# Antibody Fv variants against a Nocardia type VII secretion system-associated protein

The target is a type VII secretion system-associated protein from Nocardia.

Target sequence: MWLGGGLSEEEPRGSGTALAGAVMDRSESGTVRQGDWFVLTSPAWEPNESEQSPPPRTIVGRWKIGADGRVGPFEPNPAYLPPDEQSPTDPLDALLHLIHAGDADAGAELVPTLRQSVVEIGCDEHGRPVIDKAPDDVPCVLVVTAHAQKFGPPVQRWLRLVGDELPAVIPPGVDILLNANGRAAFRLRAEALHRDGSATRD

Starting Fv and first baseline, with VH and VL each numbered sequentially: VH: QVQLVQSGAEVKKPGSSVKVSCKASGYTLSKSLLHWVRQAPGQGLEWMGIIYEELGYIYYNQRFKGRVTITADESTSTAYMELSSLRSEDTAVYYCARHSKKLKVIVYWGQGTLVTVSS VL: DIVMTQTPLSLSVTPGQPASISCRSSQSLLSFDKTIQLHWYLQKPGQSPQLLIYKASNRASGVPDRFSGSGSGTDFTLKISRVEAEDVGVYYCMQGLYPPSTFGQGTKLEIK

Computed backbone of the complex, before any changes:
Amino acid sequence: MWLGGGLSEEEPRGSGTALAGAVMDRSESGTVRQGDWFVLTSPAWEPNESEQSPPPRTIVGRWKIGADGRVGPFEPNPAYLPPDEQSPTDPLDALLHLIHAGDADAGAELVPTLRQSVVEIGCDEHGRPVIDKAPDDVPCVLVVTAHAQKFGPPVQRWLRLVGDELPAVIPPGVDILLNANGRAAFRLRAEALHRDGSATRD
Amino acid sequence: QVQLVQSGAEVKKPGSSVKVSCKASGYTLSKSLLHWVRQAPGQGLEWMGIIYEELGYIYYNQRFKGRVTITADESTSTAYMELSSLRSEDTAVYYCARHSKKLKVIVYWGQGTLVTVSS
Amino acid sequence: DIVMTQTPLSLSVTPGQPASISCRSSQSLLSFDKTIQLHWYLQKPGQSPQLLIYKASNRASGVPDRFSGSGSGTDFTLKISRVEAEDVGVYYCMQGLYPPSTFGQGTKLEIK
């Protein structure tokens, strides 16, 4: 359990937390401060006088609050249980659902939010990203946005990284297949990921 | 002001292919969602697929899987829909249509392109 | 695929009288963000479709207030309080929740 201390109603500071929080606000999720963390709560849970701390399965994820007041990347909670199978597993998955519904603003937010989110990339036993072909023969790597998206054929290793690190580990010309076995599976073109990141990585 | 202007009517033989163009003005083609919808004579509307070029997102209606290819060329602000292995049942008016960014629903439609498949 | 079923498929109305068109979806059209992804289009003779009502109940710009939409979940209704000659055409409901987007069969409105 990564929860500790009391809850707070302060909003997260920083670009990544603002974007993820805004997307999840559509689902009536809450964001509360708990010690050195901002915690994103499930729409299926509300505080009351007898239960003021969210149970672990109702926590979508969290952001670390640094000593300088800046917040780190979103960290999904492996124990999170969405309210139903139609509900997103995390803010990135929520964006994917919205894009499928034709929300171009969600499309514009996908890459910025990805860069400031912890995700996992599917790798072989040696820690090398596994490259599979999409139905159109385009090479792709597998990325999941939350633990609940890890289903289907077994992956030897899932390596955890912040999304802005993805360009450094993915070969050129290889697309990203997000949540391949989920309801909102989405392929992100390699060029979209490299647009701003490659110029500023060093 | 958003405009979608499609290529002219075509007559095709069964087994051939057709490529319909849709030239966009008044918005950035790569940063918006573009749909393709068709309508057979006297029939209802049938959704064919969608493209969001900037992200590489493309989705085809399973009914057309393998026969439909949707592409976009940002340099000319033109999207394309290609339908292969044409059959007489593919005779229809083909529309491109765009989401309004504000309303987040299809609002803007091209004028339609009649494709006639006959021997 | 989400199946959209419209009734009636044809409607003949005396000018000035009300009209009502029903649309039913095979599953809920409520998105996780609380929006209802059901839209109504009118295709007048010889024209491309035009947006009439979006997200169940919102009139598009320029649509007269005699048009109203309602419903939730799987059952939706388009109402015209007083039919006018310019309302002639085919009305389609459409779901935008998940691809493939799907349309109802259409309702042809004619003047008696």
């Amino acid at each position: 359990m990564w929860l500790g201390g009391g809850l707070s109603e302060e909003e997260p500071r920083g670009s990544g937390t603002a974007l993820a929080g805004a997307v999840m606000d559509r689902s009536e999720s809450g964001t509360v401060r708990q010690g050195d963390w901002f915690v994103l709560t499930s729409p299926a849970w509300e505080p009351n006088e007898s239960e003021q701390s969210p149970p672990p399965r109702t926590i979508v994820g969290r952001w670390k609050i640094g000593a300088d007041g800046r917040v780190g990347p979103f960290e999904p909670n492996p124990a999170y249980l969405p309210p139903d199978e139609q509900s997103p597993t995390d803010p990135l998955d929520a964006l994917l659902h919205l894009i499928h519904a034709g929300d171009a603003d969600a499309g514009a937010e996908l890459v910025p939010t990805l860069r400031q989110s912890v995700v996992e990339i599917g790798c072989d036993e040696h820690g090398r990203p596994v490259i599979d072909k999409a139905p159109d023969d385009v090479p792709c790597v597998l990325v999941v946005t939350a633990h609940a998206q890890k289903f289907g054929p077994p992956v030897q290793r899932w390596l955890r990284l912040v999304g802005d690190e993805l360009p450094a580990v993915i070969p050129p010309g290889v697309d990203i297949l997000l949540n391949a076995n989920g309801r909102a599976a989405f392929r992100l073109r390699a060029e979209a990921l490299h647009r701003d990141g490659s110029a500023t990585r060093d | 002001q958003v405009q979608l202007v499609q290529s002219g009517a075509e007559v095709k033989k069964p087994g051939s292919s057709v490529k319909v163009s849709c030239k966009a003005s008044g918005y950035t083609l790569s940063k918006s969602l573009l749909h393709w919808v068709r309508q057979a004579p006297g029939q209802g509307l049938e959704w064919m697929g969608i493209i969001y070029e900037e992200l590489g997102y493309i989705y085809y209606n399973q009914r057309f899987k393998g026969r439909v290819t949707i592409t976009a060329d940002e340099s000319t602000s033109t999207a394309y829909m290609e339908l292969s292995s044409l059959r007489s049942e593919d005779t229809a008016v083909y529309y491109c249509a765009r989401h309004s960014k504000k309303l987040k629903v299809i609002v803007y439609w091209g004028q339609g392109t009649l494709v006639t498949v006959s021997s | 695929d989400i199946v959209m079923t419209q009734t009636p498929l044809s409607l003949s109305v005396t000018p000035g009288q009300p009209a009502s068109i029903s649309c039913r979806s095979s599953q809920s059209l409520l998105s996780f963000d609380k929006t209802i992804q059901l839209h109504w289009y009118l295709q007048k003779p010889g024209q491309s479709p035009q947006l009439l009502i979006y997200k169940a109940s919102n009139r598009a710009s320029g649509v007269p207030d005699r048009f109203s939409g309602s419903g939730s979940g799987t059952d939706f209704t388009l109402k015209i309080s007083r039919v006018e000659a310019e309302d002639v055409g085919v009305y389609y409901c459409m779901q935008g929740l998940y691809p493939p987007s799907t349309f109802g069969q259409g309702t042809k409105l004619e003047i008696k």

All structures and binding effects here are computed predictions, and experiments might show something different.

## 1. VH K104N, VL K34H and VL P99L

Following VH K104N, VL K34H and VL P99L, the Fv is predicted to bind far less tightly. In the baseline, VH Lys104 in CDR-H3 forms salt bridges with target Asp103 and Asp105, while VL Lys34 and Pro99 rest against target Glu28 and His100, respectively. The variant cannot be placed reliably on the target. Lost charge pairing is a plausible cause, but the edits are not separated.

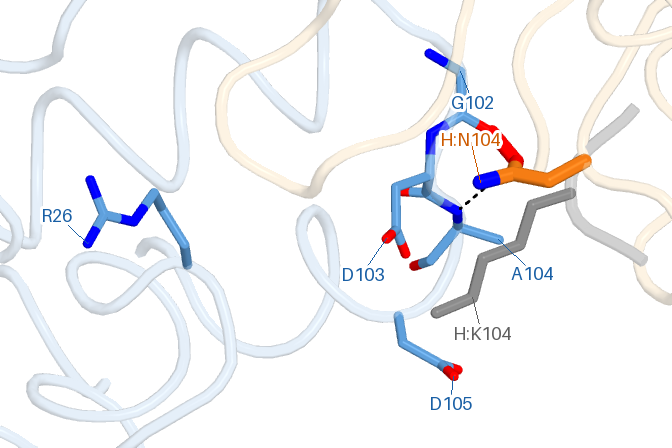
VH K104N near target Asp103 and Asp105, with the old side chain in gray, the new one in orange and target residues in blue. Each close-up shows one of several predicted models, with close polar atoms joined by dashes; a bond that most other predictions lack is treated as absent in the text.

## 2. VH K31N, VH G56N and VL F32D

The variant carrying VH K31N, VH G56N and VL F32D is a far weaker predicted binder, with no dependable binding geometry. Neither VH position makes much contact in the baseline, whereas VL Phe32 in CDR-L1 lies against target Pro88, Ala94, His97 and Leu98. A carboxylate probably suits this largely nonpolar patch poorly, although the VH edits may also contribute.

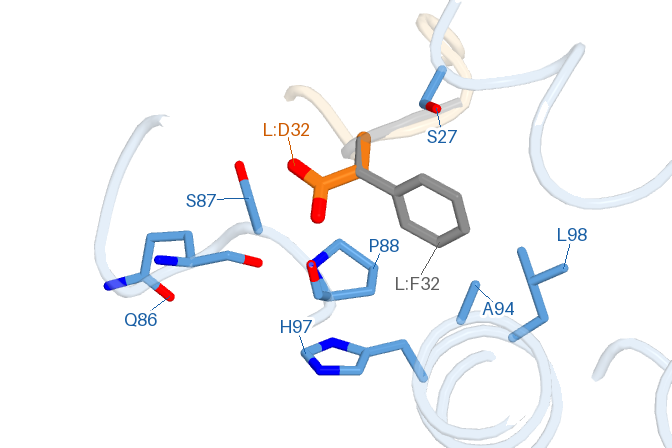
VL F32D, overlaid on the baseline pose, with target Pro88, Ala94, His97 and Leu98.

## 3. VH K101H, VL G96W and VL L97N

With VH K101H, VL G96W and VL L97N included, the Fv is expected to underperform the baseline badly. VH Lys101 originally pairs with target Asp105, and VL Gly96 and Leu97 in CDR-L3 only graze target His100 and Ala101. The new arrangement is uncertain, so both the loss of charge and crowding by tryptophan remain possible explanations.

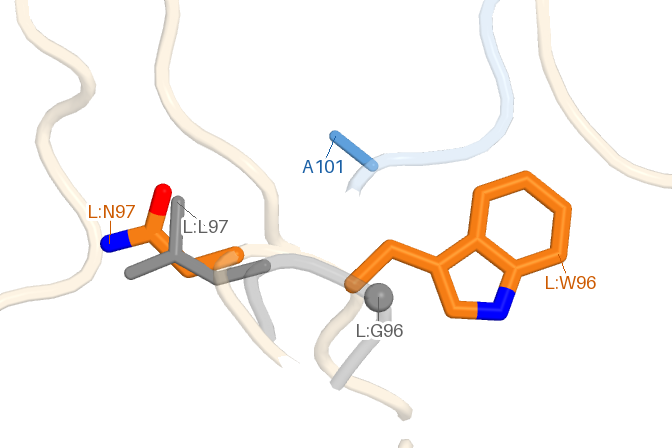
VL G96W and L97N beside target Ala101.

## 4. VH E53D

Following VH E53D, the Fv is predicted to bind about as tightly as the baseline. Either acid at this CDR-H2 position makes a salt bridge and a backbone hydrogen bond with target Arg189, suggesting that the site tolerates a shorter reach. The edit is not carried forward.

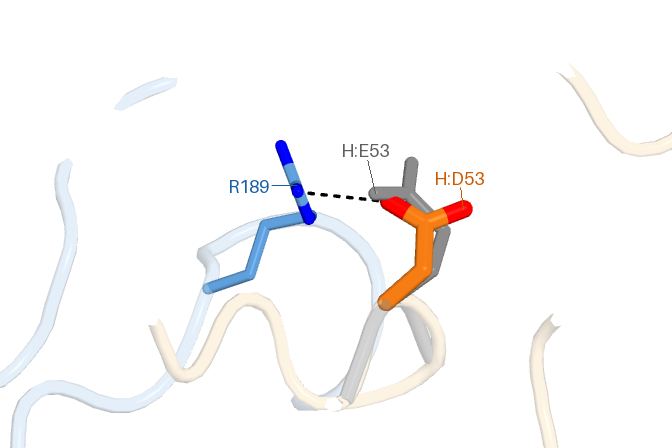
VH E53D beside target Arg189.

## 5. VH Y52V

As a variant of the baseline, VH Y52V is a far weaker binder in the prediction. VH Tyr52 in CDR-H2 lies against target Gly107, and with valine no convincing complex emerges. Glycine leaves the helix backbone exposed, and a broad ring can probably cover this surface where a short, branched side chain cannot.

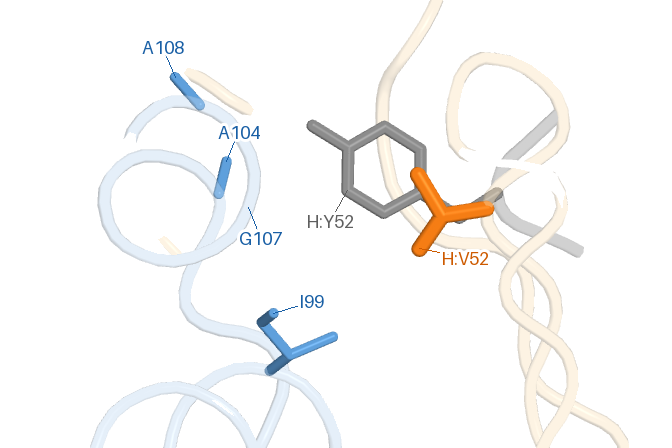
VH Y52V with target Ile99, Ala104, Gly107 and Ala108.

## 6. VH Y57F, VL F32Y and VL D33I

As long as VH Y57F, VL F32Y and VL D33I are included together, predicted binding falls far below the baseline. The edits remove the VH Tyr57 hydroxyl, the likely source of its hydrogen bond to target His100, and the VL Asp33 charge that pairs with target Arg26. They also add a hydroxyl to the well-surrounded ring of VL Phe32. No reliable complex is obtained, and no single edit can be blamed.

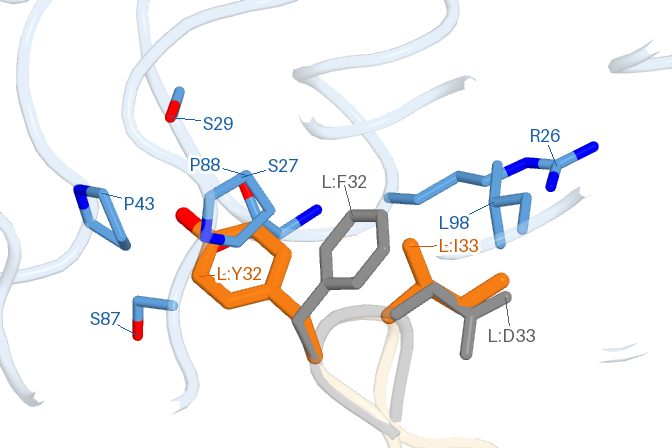
VL F32Y and D33I, overlaid on the baseline pose, with target Arg26, Ser27, Pro88 and Leu98.

## 7. VH Y52F, VH E54L and VL Q27Y

Following VH Y52F, VH E54L and VL Q27Y, the Fv is predicted to bind more tightly. VH Phe52 keeps the ring on target Gly107 and also meets target Ala104. VH Glu54 only skims target Arg189, Ala192 and Arg195, whereas leucine settles against target Ala108. In CDR-L1, VL Tyr27 turns a glancing contact with target Arg183 into packing and a hydrogen bond, and also reaches target Gln86.

Fuller coverage of the small helix residues and the added polar contact may both help, though their shares are unknown. All three edits enter the baseline.

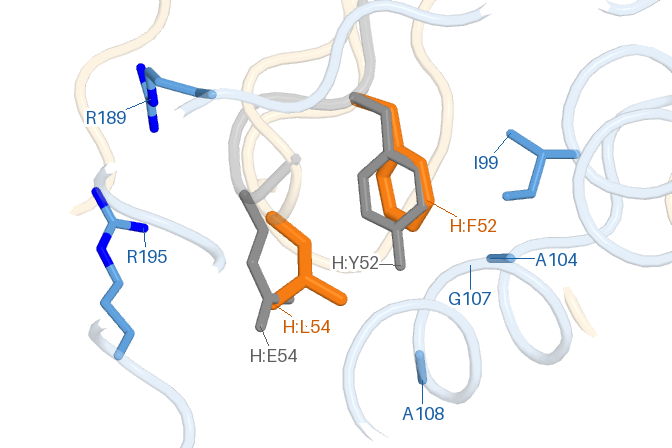
VH Y52F and E54L with target Ala104, Gly107, Ala108, Arg189 and Arg195.

## 8. VH K104P

As a variant of the new baseline, VH K104P is a far weaker predicted binder. The lysine forms salt bridges with target Asp103 and Asp105, while proline only touches target Gly102. Those pairings apparently outweigh any repulsion between the lysine and nearby target Arg26, although proline may also strain CDR-H3.

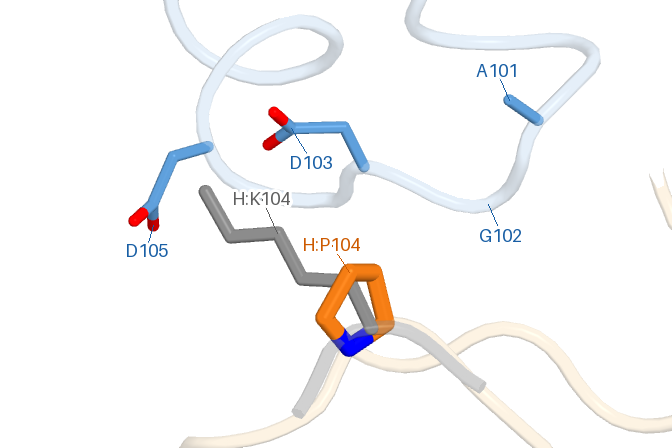
VH K104P with target Gly102, Asp103 and Asp105.

## 9. VH L54F

With VH L54F included, the Fv is expected to underperform the baseline. Leucine's packing against target Ala108 gives way to a backbone hydrogen bond with target Arg195. The larger, stiffer ring probably fits less well beside the helix, and the new bond does not appear to compensate.

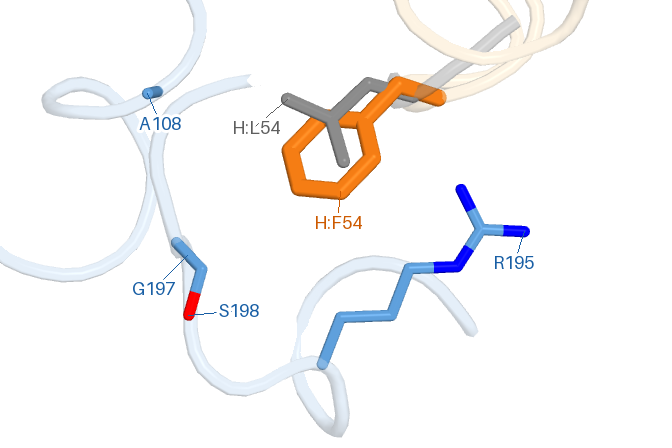
VH L54F with target Ala108 and Arg195.

## 10. VH F52V

Following VH F52V, the Fv is predicted to bind far less tightly. VH Phe52 covers target Ala104 and Gly107, while the valine variant has no well-defined placement. Valine thus replaces neither tyrosine nor phenylalanine, which points to their shared ring as the useful feature.

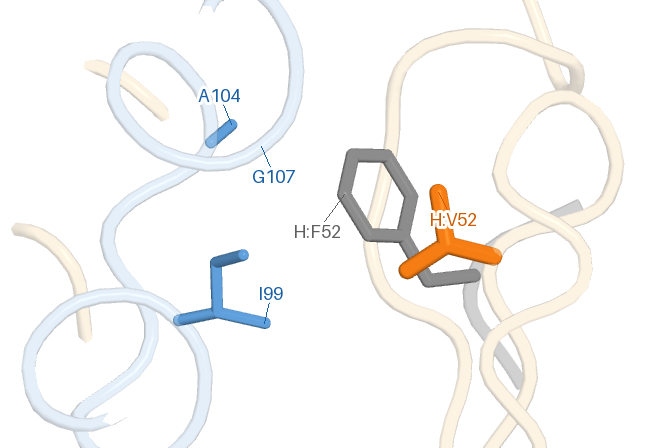
VH F52V with target Ile99, Ala104 and Gly107.

## 11. VH E53D, VL F32Y and VL P99G

The variant combining VH E53D, VL F32Y and VL P99G is computed to be a far weaker binder, and its contacts cannot be assigned. VH Glu53 has no persistent partner in this baseline, and the same edit is neutral in variant 4, so suspicion falls on VL. Tyrosine may crowd the site of VL Phe32, while glycine removes the proline ring that meets target His100 and may loosen CDR-L3.

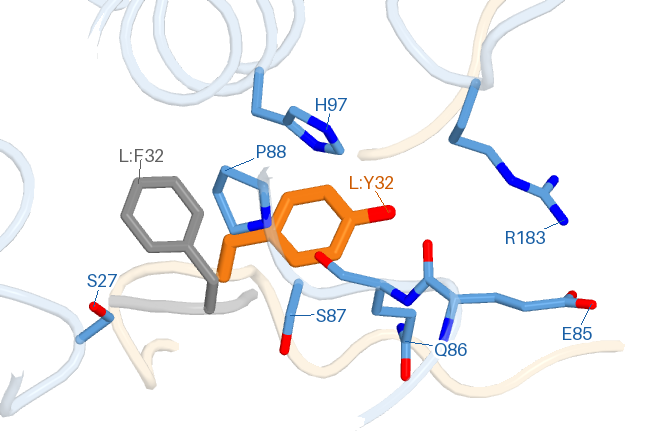
VL F32Y, overlaid on the baseline pose, with target Ser27, Gln86, Pro88 and His97.

## 12. VH L55D, G56E and K104G

As long as it carries VH L55D, G56E and K104G, the Fv is expected to trail the baseline by a wide margin. VH Leu55 normally nestles among target Gly107, Leu110, Phe186 and Leu188, with a main-chain hydrogen bond to target Arg189, while VH Gly56 makes little contact. The variant's position on the target is unresolved. Burying an acid among hydrophobic residues and losing the VH Lys104 salt bridges could each be costly.

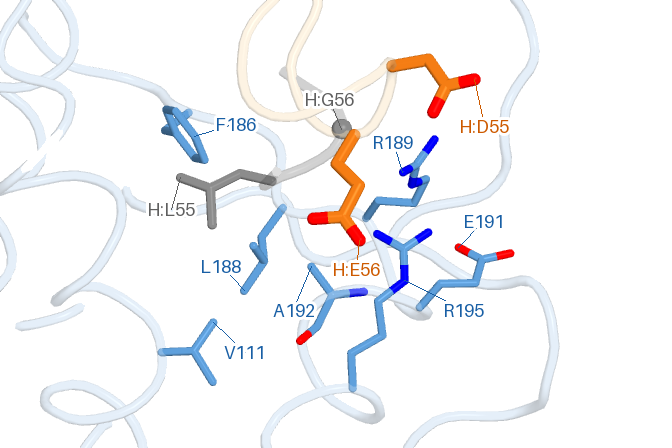
VH L55D and G56E, overlaid on the baseline pose, with target Val111, Phe186, Leu188 and Arg189.

## 13. VH F52I, VL G96L and VL P99T

Following VH F52I, VL G96L and VL P99T, predicted binding is far weaker, and no trustworthy complex results. The edits remove the aromatic ring over target Ala104 and Gly107, add bulk near target Ala101 and replace the proline against target His100. Isoleucine may share valine's shortcoming at VH position 52, but the VL edits prevent a firm conclusion.

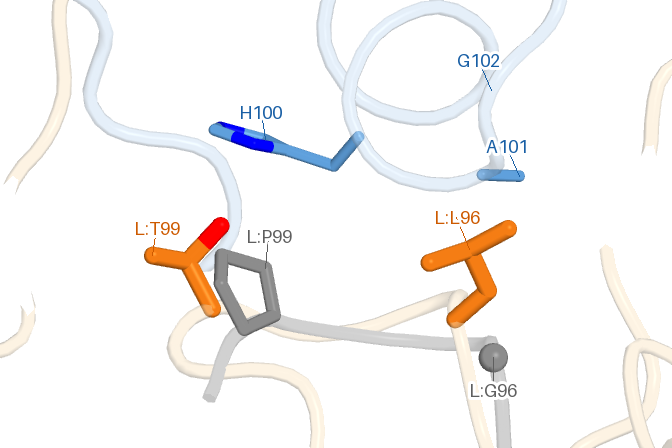
VL P99T and G96L with target His100, Ala101 and Gly102.

## 14. VL Y98F

As a variant of the baseline, VL Y98F is a weaker predicted binder. The CDR-L3 ring still lies against target His97 and Arg183, but its hydrogen bond to that histidine disappears. Elsewhere, VH Leu54 leaves target Ala108, VH Lys104 loses its salt bridge to target Asp105, and VL Tyr27 loses its hydrogen bond to target Arg183. The hydroxyl may therefore help to seat the whole Fv.

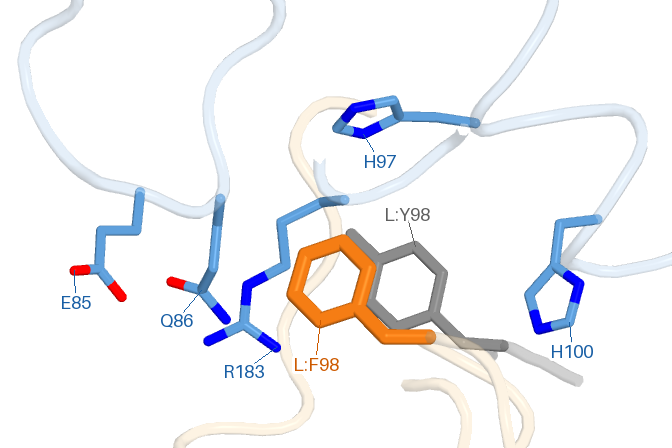
VL Y98F with target His97, His100 and Arg183.

## 15. VL S31L

As long as VL S31L is included, the Fv is expected to outbind the baseline. The CDR-L1 serine has no lasting target contact, whereas leucine brushes target His97, Leu98 and Ala101. VL Tyr27 also gains a hydrogen bond to target Glu85. The leucine's contacts are too light to explain much, so the benefit may come partly from a shift in the loop. The edit joins the baseline.

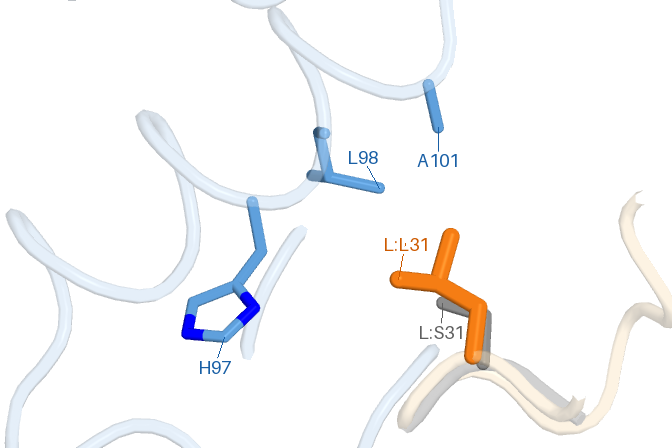
VL S31L with target His97, Leu98 and Ala101.

## 16. VL S28N

Following VL S28N, the Fv is predicted to bind about as tightly as the baseline. Both residues make a backbone hydrogen bond with target Gln86, which probably depends little on the side chain. An added backbone hydrogen bond between VH Glu53 and target Arg195 brings no evident gain, and the serine stays.

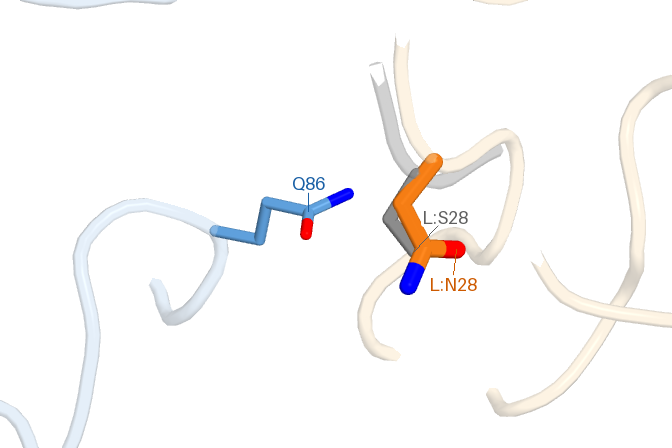
VL S28N beside target Gln86.

## The final design and what the target favors

The best design overall is variant 15, which carries VH Y52F, VH E54L, VL Q27Y and VL S31L and is predicted to bind far better than the starting Fv.

Final sequence: VH: QVQLVQSGAEVKKPGSSVKVSCKASGYTLSKSLLHWVRQAPGQGLEWMGIIFELLGYIYYNQRFKGRVTITADESTSTAYMELSSLRSEDTAVYYCARHSKKLKVIVYWGQGTLVTVSS VL: DIVMTQTPLSLSVTPGQPASISCRSSYSLLLFDKTIQLHWYLQKPGQSPQLLIYKASNRASGVPDRFSGSGSGTDFTLKISRVEAEDVGVYYCMQGLYPPSTFGQGTKLEIK

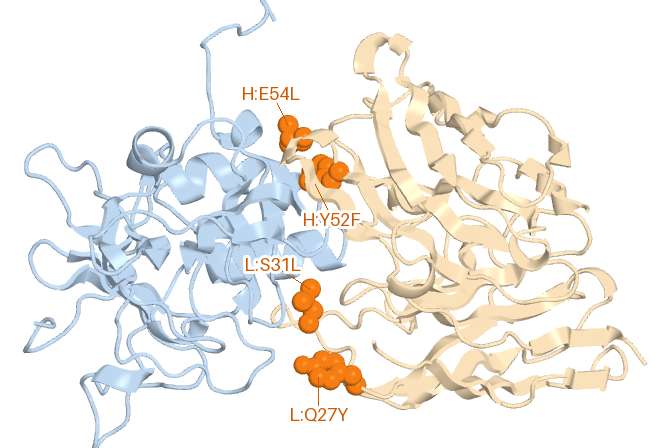
The final complex, with the target in pale blue, the binder in pale orange and the side chains that differ from the start as orange spheres.

In VH, the predictions favor nonpolar coverage of the target helix from Ala104 to Leu110: an aromatic ring at position 52, leucine over phenylalanine at 54, and leucine at 55. They also favor VH Lys104 beside target Asp103. VH Tyr57 bonds to target His100, although it, like VH Leu55, is changed only alongside other residues.

In VL, they favor Tyr98 with its hydroxyl on target His97, and leucine at position 31. The best design also has VL Tyr27 bonding to target Glu85 and Arg183, VL Phe32 on the patch around target Pro88 and Leu98, and VL Pro99 against target His100, each supported only by contacts and combined edits.

Conservative changes appear tolerated at VH position 53 and VL position 28. The predictions argue against valine at VH position 52, proline at VH position 104 and loss of the VL Tyr98 hydroxyl, and, more tentatively, against putting acids in the hydrophobic sites of VH Leu55 and VL Phe32.